Engineer: The target is a DUF3509 domain-containing protein.

Target sequence: MIQNFDFNVAGKTEQLCASLAEDGTRRVFISYADTAKTLVILDATGIIGALKAELEEPDQLIAHAIRKAQNDGLIARAIDSGTIQEASL

Starting binder: SISKKELINLYKKYIEVAEEEKKKSKDELKRSKVQHRIDIVKSKLSDAEEKPFSKKEIEKQFKSFKRITENPSKLLGVNMEELIRKYQ

Predicted starting complex, target first:
Amino acid sequence: MIQNFDFNVAGKTEQLCASLAEDGTRRVFISYADTAKTLVILDATGIIGALKAELEEPDQLIAHAIRKAQNDGLIARAIDSGTIQEASL
Amino acid sequence: SISKKELINLYKKYIEVAEEEKKKSKDELKRSKVQHRIDIVKSKLSDAEEKPFSKKEIEKQFKSFKRITENPSKLLGVNMEELIRKYQ
């Protein structure tokens, strides 16, 4: 499952995409859409309780991960630093 | 210049080779990175099979595909480099 989205930073729009790893790791990868170069890795294995039930669907989990990476400044930091940013959902 | 059918065949070949590379790796992070690339190319393949592409869109997608393959495993780089060079 891939979700494409735009991200605005410093007056420039970057075309990004996100996917849920389907190998059982429950990681969401955010990358540049045109190169697949990884920017952010978000680990969902610690999500429990009512939030886990809400995010059982892959597209809901991916959307949640995108919002968190945007709100926490992880995407901007990855672009600025050139290093992969990692976090827990 | 590359045709839409040729681009679709490149996507299918990439997925095949990348799945084999994934099977060879014991490194969980490497496997996840390869899977993410596979998922991107699978999405592009689905779009190409379901939608009409202009010549301009075909060239745009081929350029994107070349960039995706620039950081390949040894196996991916060898096989895809020869095929891609044909259309450059």
């Amino acid at each position: 499952m891939i979700q494409n989205f735009d991200f605005n930073v410093a007056g420039k729009t970057e075309q990004l995409c996100a996917s849920l790893a389907e190998d059982g790791t429950r990681r969401v990868f955010i990358s540049y859409a045109d190169t697949a170069k990884t920017l952010v890795i978000l680990d969902a294995t610690g999500i429990i309780g009512a939030l886990k039930a809400e995010l059982e669907e892959p597209d809901q989990l991916i959307a949640h991960a995108i919002r968190k990476a945007q709100n926490d400044g992880l995407i901007a930091r990855a672009i600025d630093s050139g290093t992969i940013q990692e976090a827990s959902l | 210049s590359i045709s839409k059918k040729e681009l679709i065949n490149l996507y299918k070949k990439y997925i095949e080779v990348a799945e084999e590379e994934k099977k060879k790796s014991k490194d969980e992070l490497k496997r996840s990175k390869v899977q993410h690339r596979i998922d991107i190319v699978k999405s592009k393949l689905s779009d190409a099979e379901e939608k009409p592409f202009s010549k301009k869109e075909i060239e745009k997608q081929f350029k994107s595909f070349k960039r995706i393959t620039e950081n390949p495993s040894k196996l991916l780089g060898v096989n895809m480099e020869e095929l891609i060079r044909k259309y450059q």

Analyst: All structures and outcomes here are computed predictions, untested by experiment.

Engineer: What do R37→P and I68→L do to the starting binder?

Analyst: The design ranks worse. Originally, R37 in binder helix 2 contacts target A36, and I68 in helix 3 rests against target T35 and A36. The mutant cannot be placed reliably. Proline may disrupt the helix, but either mutation could be responsible.

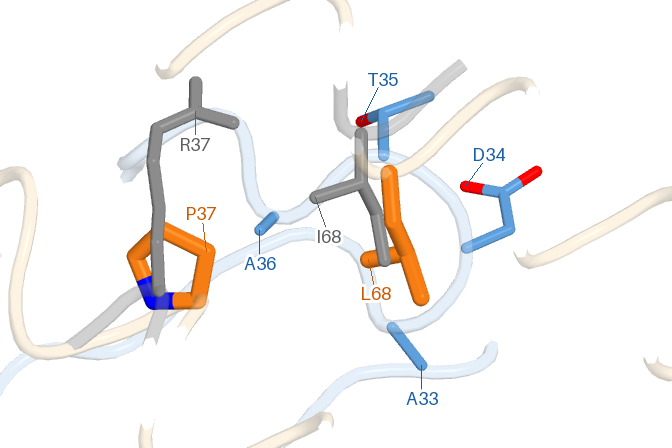
R37→P and I68→L near target T35 and A36, with old side chains gray, new ones orange and target residues blue. Only one of the repeated predictions is pictured each time, with dashes for its possible hydrogen bonds; a bond that most other predictions lack is treated as absent in the text.

Engineer: What about K33→Q with D39→L, both in helix 2?

Analyst: Computed binding goes up, making this the baseline. K33 only grazes target F29, whereas Q33 settles against it, as does binder L29. D39 contacts target I2 but lies near the negatively charged target E22; L39 merely brushes both. Relief of that repulsion or better packing around F29 could explain the gain.

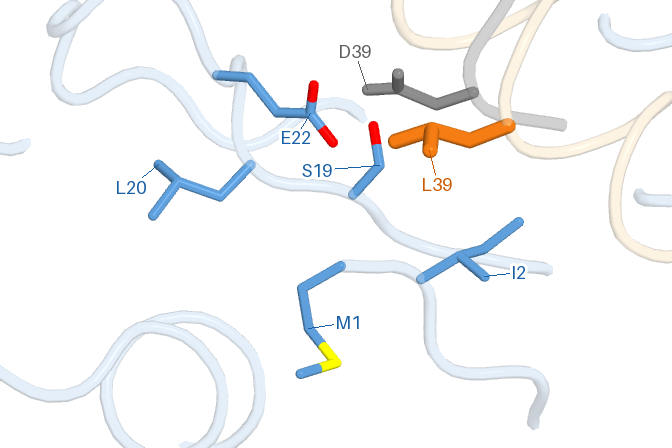
D39→L beside target I2, S19 and E22.

Engineer: Keeping those, what if helix 3 takes R67→K and I68→N?

Analyst: That ranks far worse. R67 forms a salt bridge with target D34, and I68 covers target T35 and A36. With both replaced, no dependable binding arrangement emerges. Polar asparagine may suit that patch poorly, though its effect is not isolated.

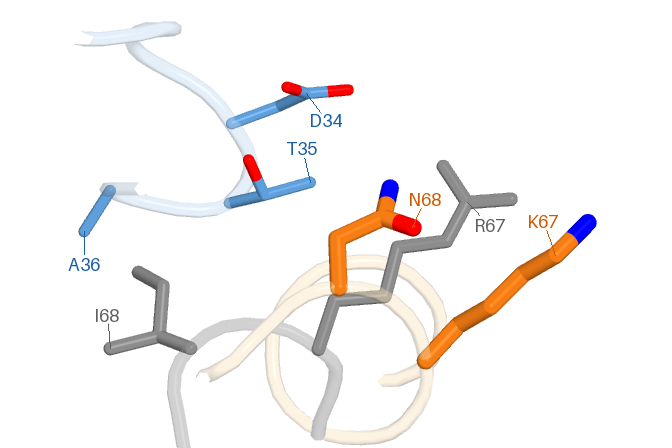
R67→K and I68→N, overlaid on the earlier pose, near target D34, T35 and A36.

Engineer: And I68→K alone?

Analyst: It is expected to reduce affinity sharply. Isoleucine offers a nonpolar surface to target T35 and A36, while lysine leaves the binder's placement uncertain. Their methyl groups probably make poor partners for a long, charged side chain.

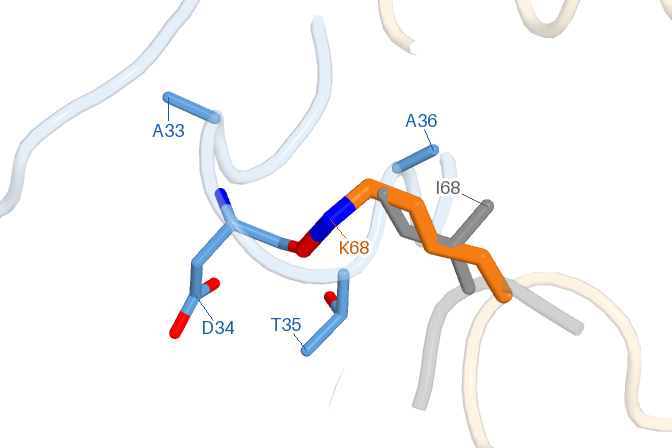
I68→K near target D34, T35 and A36.

Engineer: How do L39→F and I40→M fare in helix 2?

Analyst: Computed binding falls steeply. L39 is peripheral, but I40 nestles among target I2, C17 and A36. The mutant has no convincing docked position. Either the bulky ring or the longer methionine might spoil the fit.

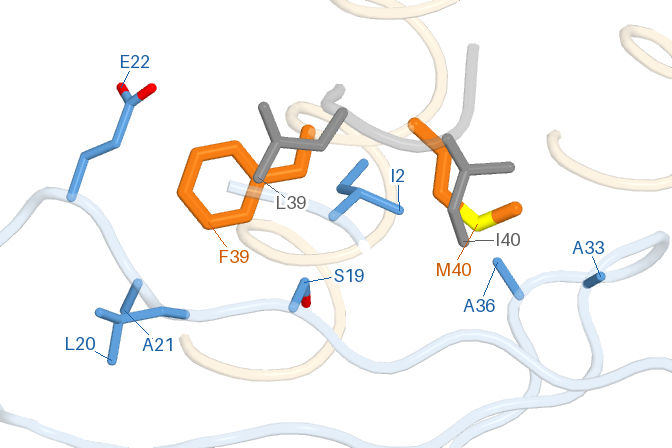
L39→F and I40→M with target I2, E22 and A36.

Engineer: What does I68→L do by itself?

Analyst: It ranks worse. Leucine still meets target T35 and A36, but binder S64 loses its packing against target D34. Isoleucine's branching may help seat helix 3, so shape seems to matter alongside hydrophobicity.

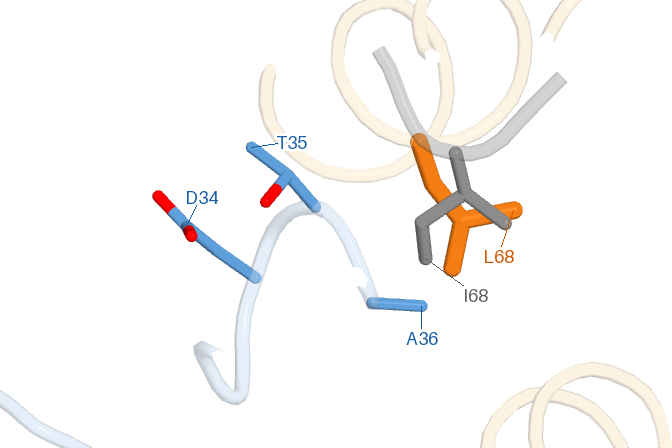
I68→L beside target D34, T35 and A36.

Engineer: What happens with S32→Q in helix 2?

Analyst: This is expected to enhance affinity, and it joins the baseline. Serine lies against target F29. Glutamine keeps that contact, reaches target A21 and hydrogen-bonds to target T25 and R27. Its extra length apparently brings the amide within reach of polar partners.

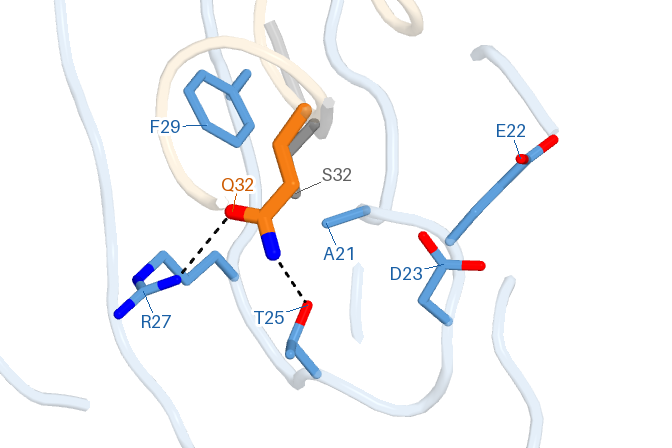
S32→Q among target A21, T25, R27 and F29.

Engineer: And Q32→A from there?

Analyst: The ranking drops a long way. Alanine lacks the amide that bonds to target T25 and R27, and the complex becomes uncertain, which suggests those bonds help anchor the binder.

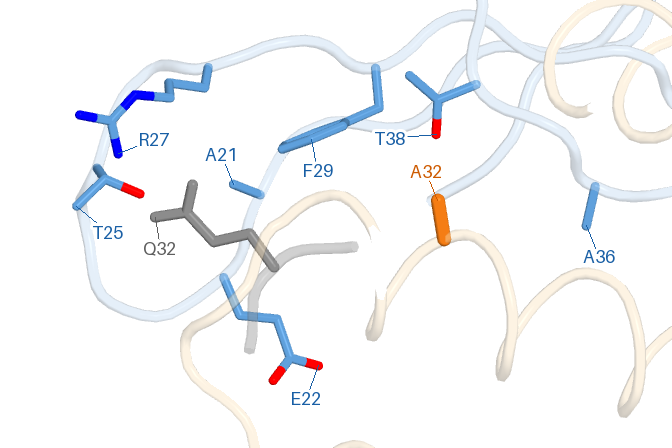
Q32→A, overlaid on the earlier pose, near target T25, R27 and F29.

Engineer: What about N71→W in helix 3?

Analyst: Computed binding goes down. N71 only skims target T35 and K37, and tryptophan finds no consistent partner on the target. These contacts do not explain the decline.

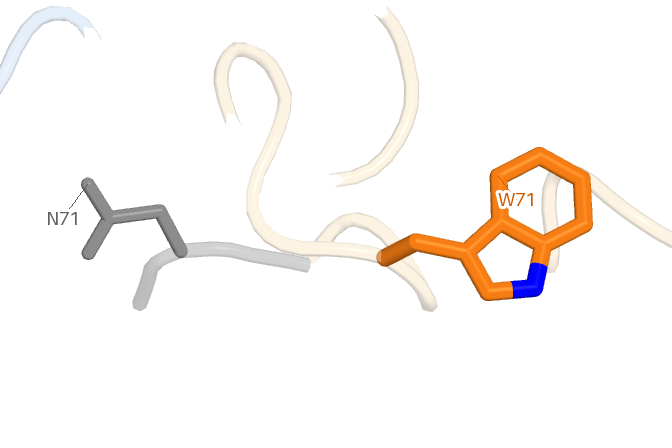
N71→W, with the old binder overlaid on the new pose.

Engineer: Suppose E28→S in helix 2 accompanies R67→N in helix 3?

Analyst: The ranking is essentially unchanged, so the baseline keeps E28 and R67. Serine gives up E28's salt bridge to target R27 and its contact with target T25. Asparagine loses the bridge to target D34 but still touches target T35. These charge pairs may add little, as is common where water competes for them.

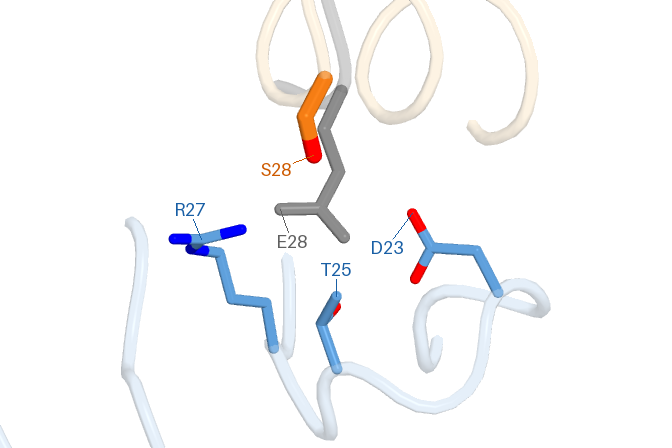
E28→S near target D23, T25 and R27.

Engineer: How does S64→K in helix 3 compare?

Analyst: It ranks far below the baseline. Serine sits against target D34 and hydrogen-bonds to its backbone; with lysine, the docking is unresolved. Despite a complementary charge, lysine is probably too long for this close approach.

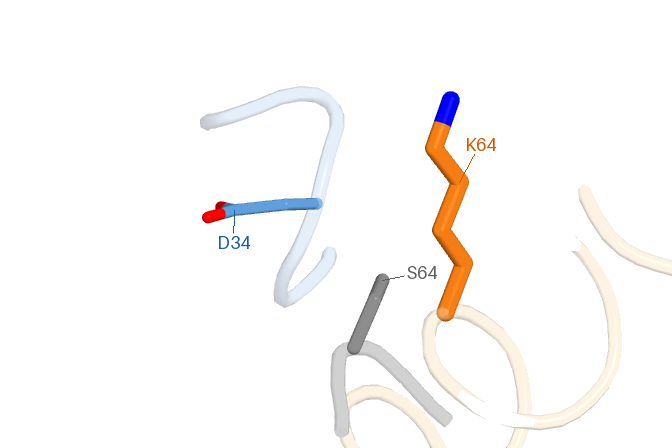
S64→K beside target D34.

Engineer: Back in helix 2, what does Q32→F give?

Analyst: A large loss of affinity is expected. The binder has no well-defined placement. A phenyl ring could in principle pair with target F29, but it cannot replace glutamine's hydrogen bonds to target T25 and R27.

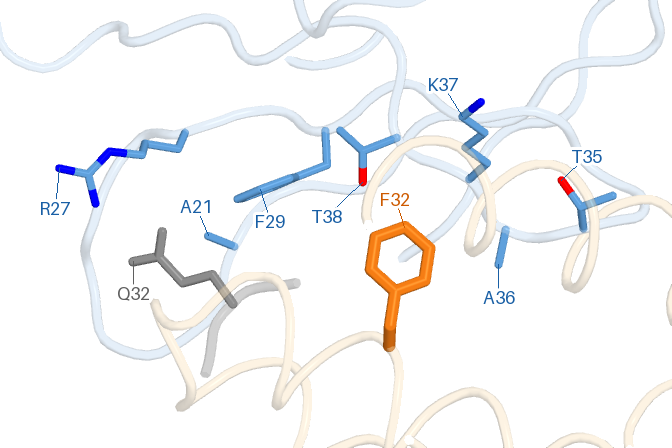
Q32→F, overlaid on the earlier pose, near target A21, R27 and F29.

Engineer: And Q32→H?

Analyst: That also ranks far worse, with no trustworthy pose. Histidine can hydrogen-bond, so polarity alone seems insufficient. Glutamine's reach and flexibility may be what suit target T25 and R27.

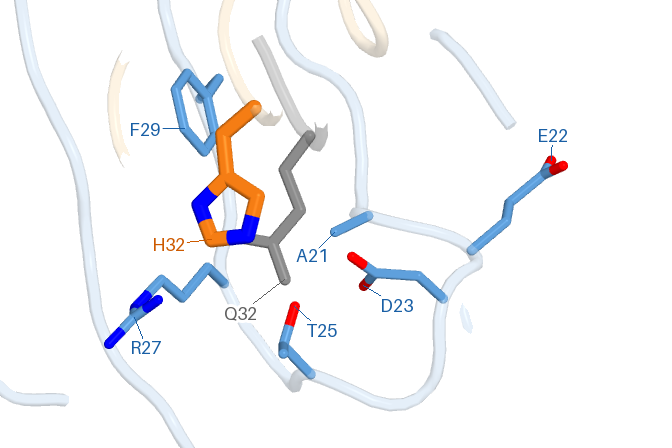
Q32→H among target A21, T25, R27 and F29.

Engineer: What comes of I68→Y in helix 3?

Analyst: Computed binding drops heavily. Isoleucine's fit against target T35 and A36 gives way to an uncertain complex. Tyrosine is plausibly too bulky for a spot where even leucine falls short.

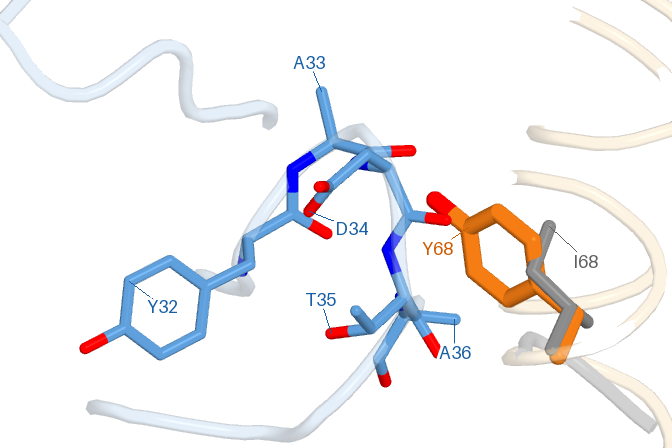
I68→Y, overlaid on the earlier pose, near target Y32, T35 and A36.

Engineer: How about K44→M in helix 2?

Analyst: The design ranks much worse. K44 makes only glancing contact with target A33, yet the methionine version cannot be positioned reliably. The contacts leave so large an effect unexplained.

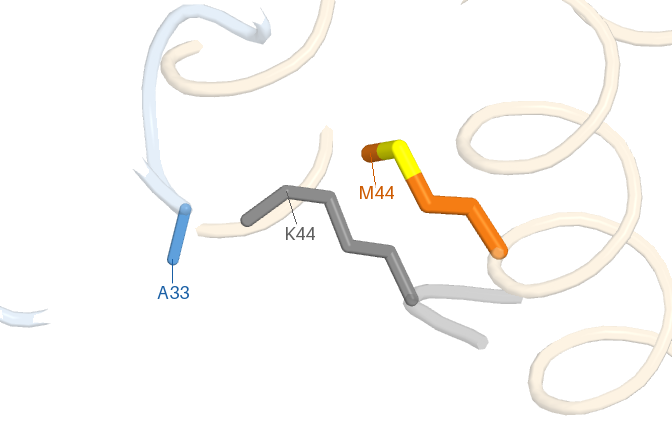
K44→M near target A33.

Engineer: And Q35→F on the same helix?

Analyst: It is expected to reduce affinity greatly. Q35 lies against target E22 and hydrogen-bonds to it, while the mutant has no clear binding mode. A nonpolar ring is probably a poor neighbor for that carboxylate.

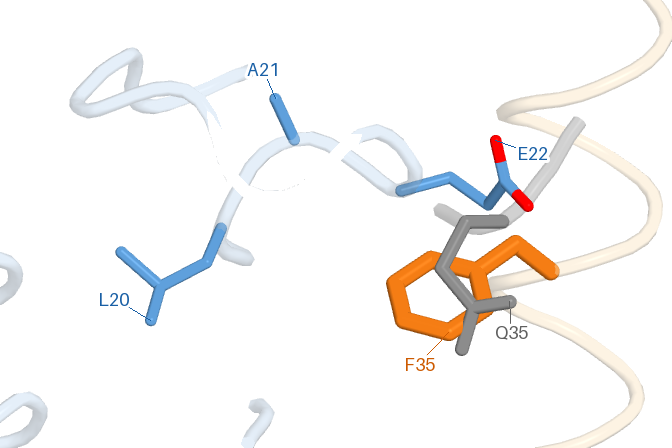
Q35→F beside target L20, A21 and E22.

Engineer: What does R37→I do in helix 2?

Analyst: It ranks far better and becomes the baseline. Both side chains contact target A36, but compact, nonpolar isoleucine may match its methyl group better. Contacts also shift elsewhere: binder E28 now meets target G24 and hydrogen-bonds to the backbone and side chain of target T25. Binder Q32 loses its bond to that side chain, and binder Q35 lets go of target E22. Some of the gain may come from the helix reseating.

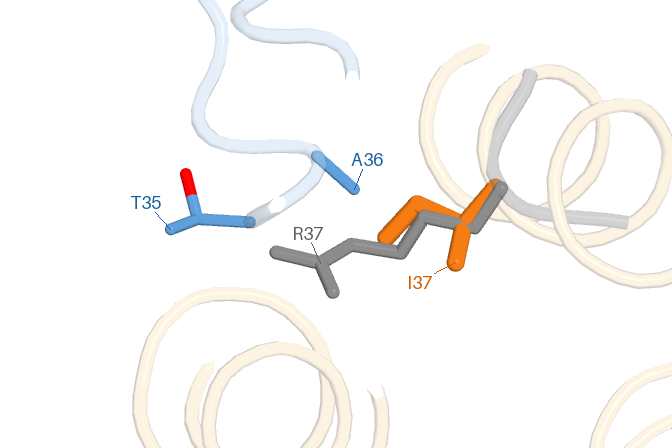
R37→I beside target T35 and A36.

Engineer: With that in place, what about Q33→F, a turn away?

Analyst: Computed binding goes down sharply. Phenylalanine contacts target F29 as glutamine does, and binder Q32, H36 and I68 gain packing against target R27, S19 and D34, respectively. However, binder E28 loses its contact with target G24 and its hydrogen bonds to target T25. The ring may nudge the helix away from that loop, at a cost the added packing does not repay.

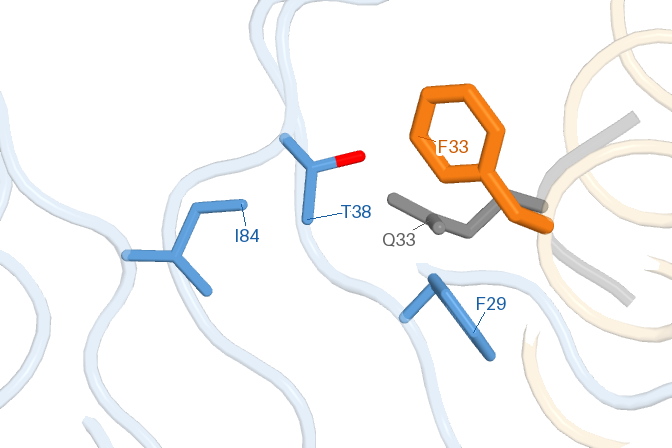
Q33→F near target F29, T38 and I84.

Engineer: Which design is best overall?

Analyst: The one carrying S32→Q, K33→Q, R37→I and D39→L. It ranks far better than the start, and its interface is predicted with confidence.

Final binder: SISKKELINLYKKYIEVAEEEKKKSKDELKRQQVQHIILIVKSKLSDAEEKPFSKKEIEKQFKSFKRITENPSKLLGVNMEELIRKYQ

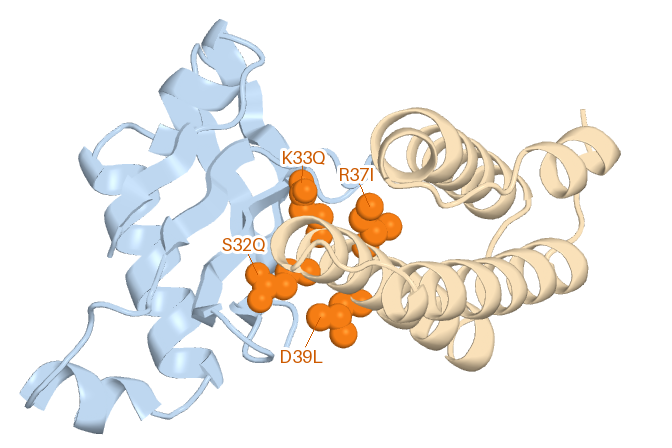
The whole final complex, with the target pale blue, the binder pale orange and side chains that differ from the start as orange spheres.

Engineer: What does this target want from a binder?

Analyst: The predictions favor a helix 2 that pairs polar anchors with compact hydrophobic side chains. Glutamine at binder position 32 lies over target A21 and F29, bonding to R27 and the backbone of D23 and T25. Binder E28 engages target T25 and R27, while binder L29 and Q33 flank target F29. Binder H36, never varied, hydrogen-bonds to target S19 and S31.

Around target A36, the favored arrangement has isoleucines at binder positions 37, 40 and 68, with binder L39 nearby against target I2. Small, polar S64 on the binder suits the backbone of target D34, whereas a salt bridge from binder position 67 appears dispensable.

The predictions disfavor aromatic replacements at binder positions 32, 33, 35, 68 and 71, lysine at 64 or 68, alanine at 32 and methionine at 44. At 68, even leucine ranks below isoleucine.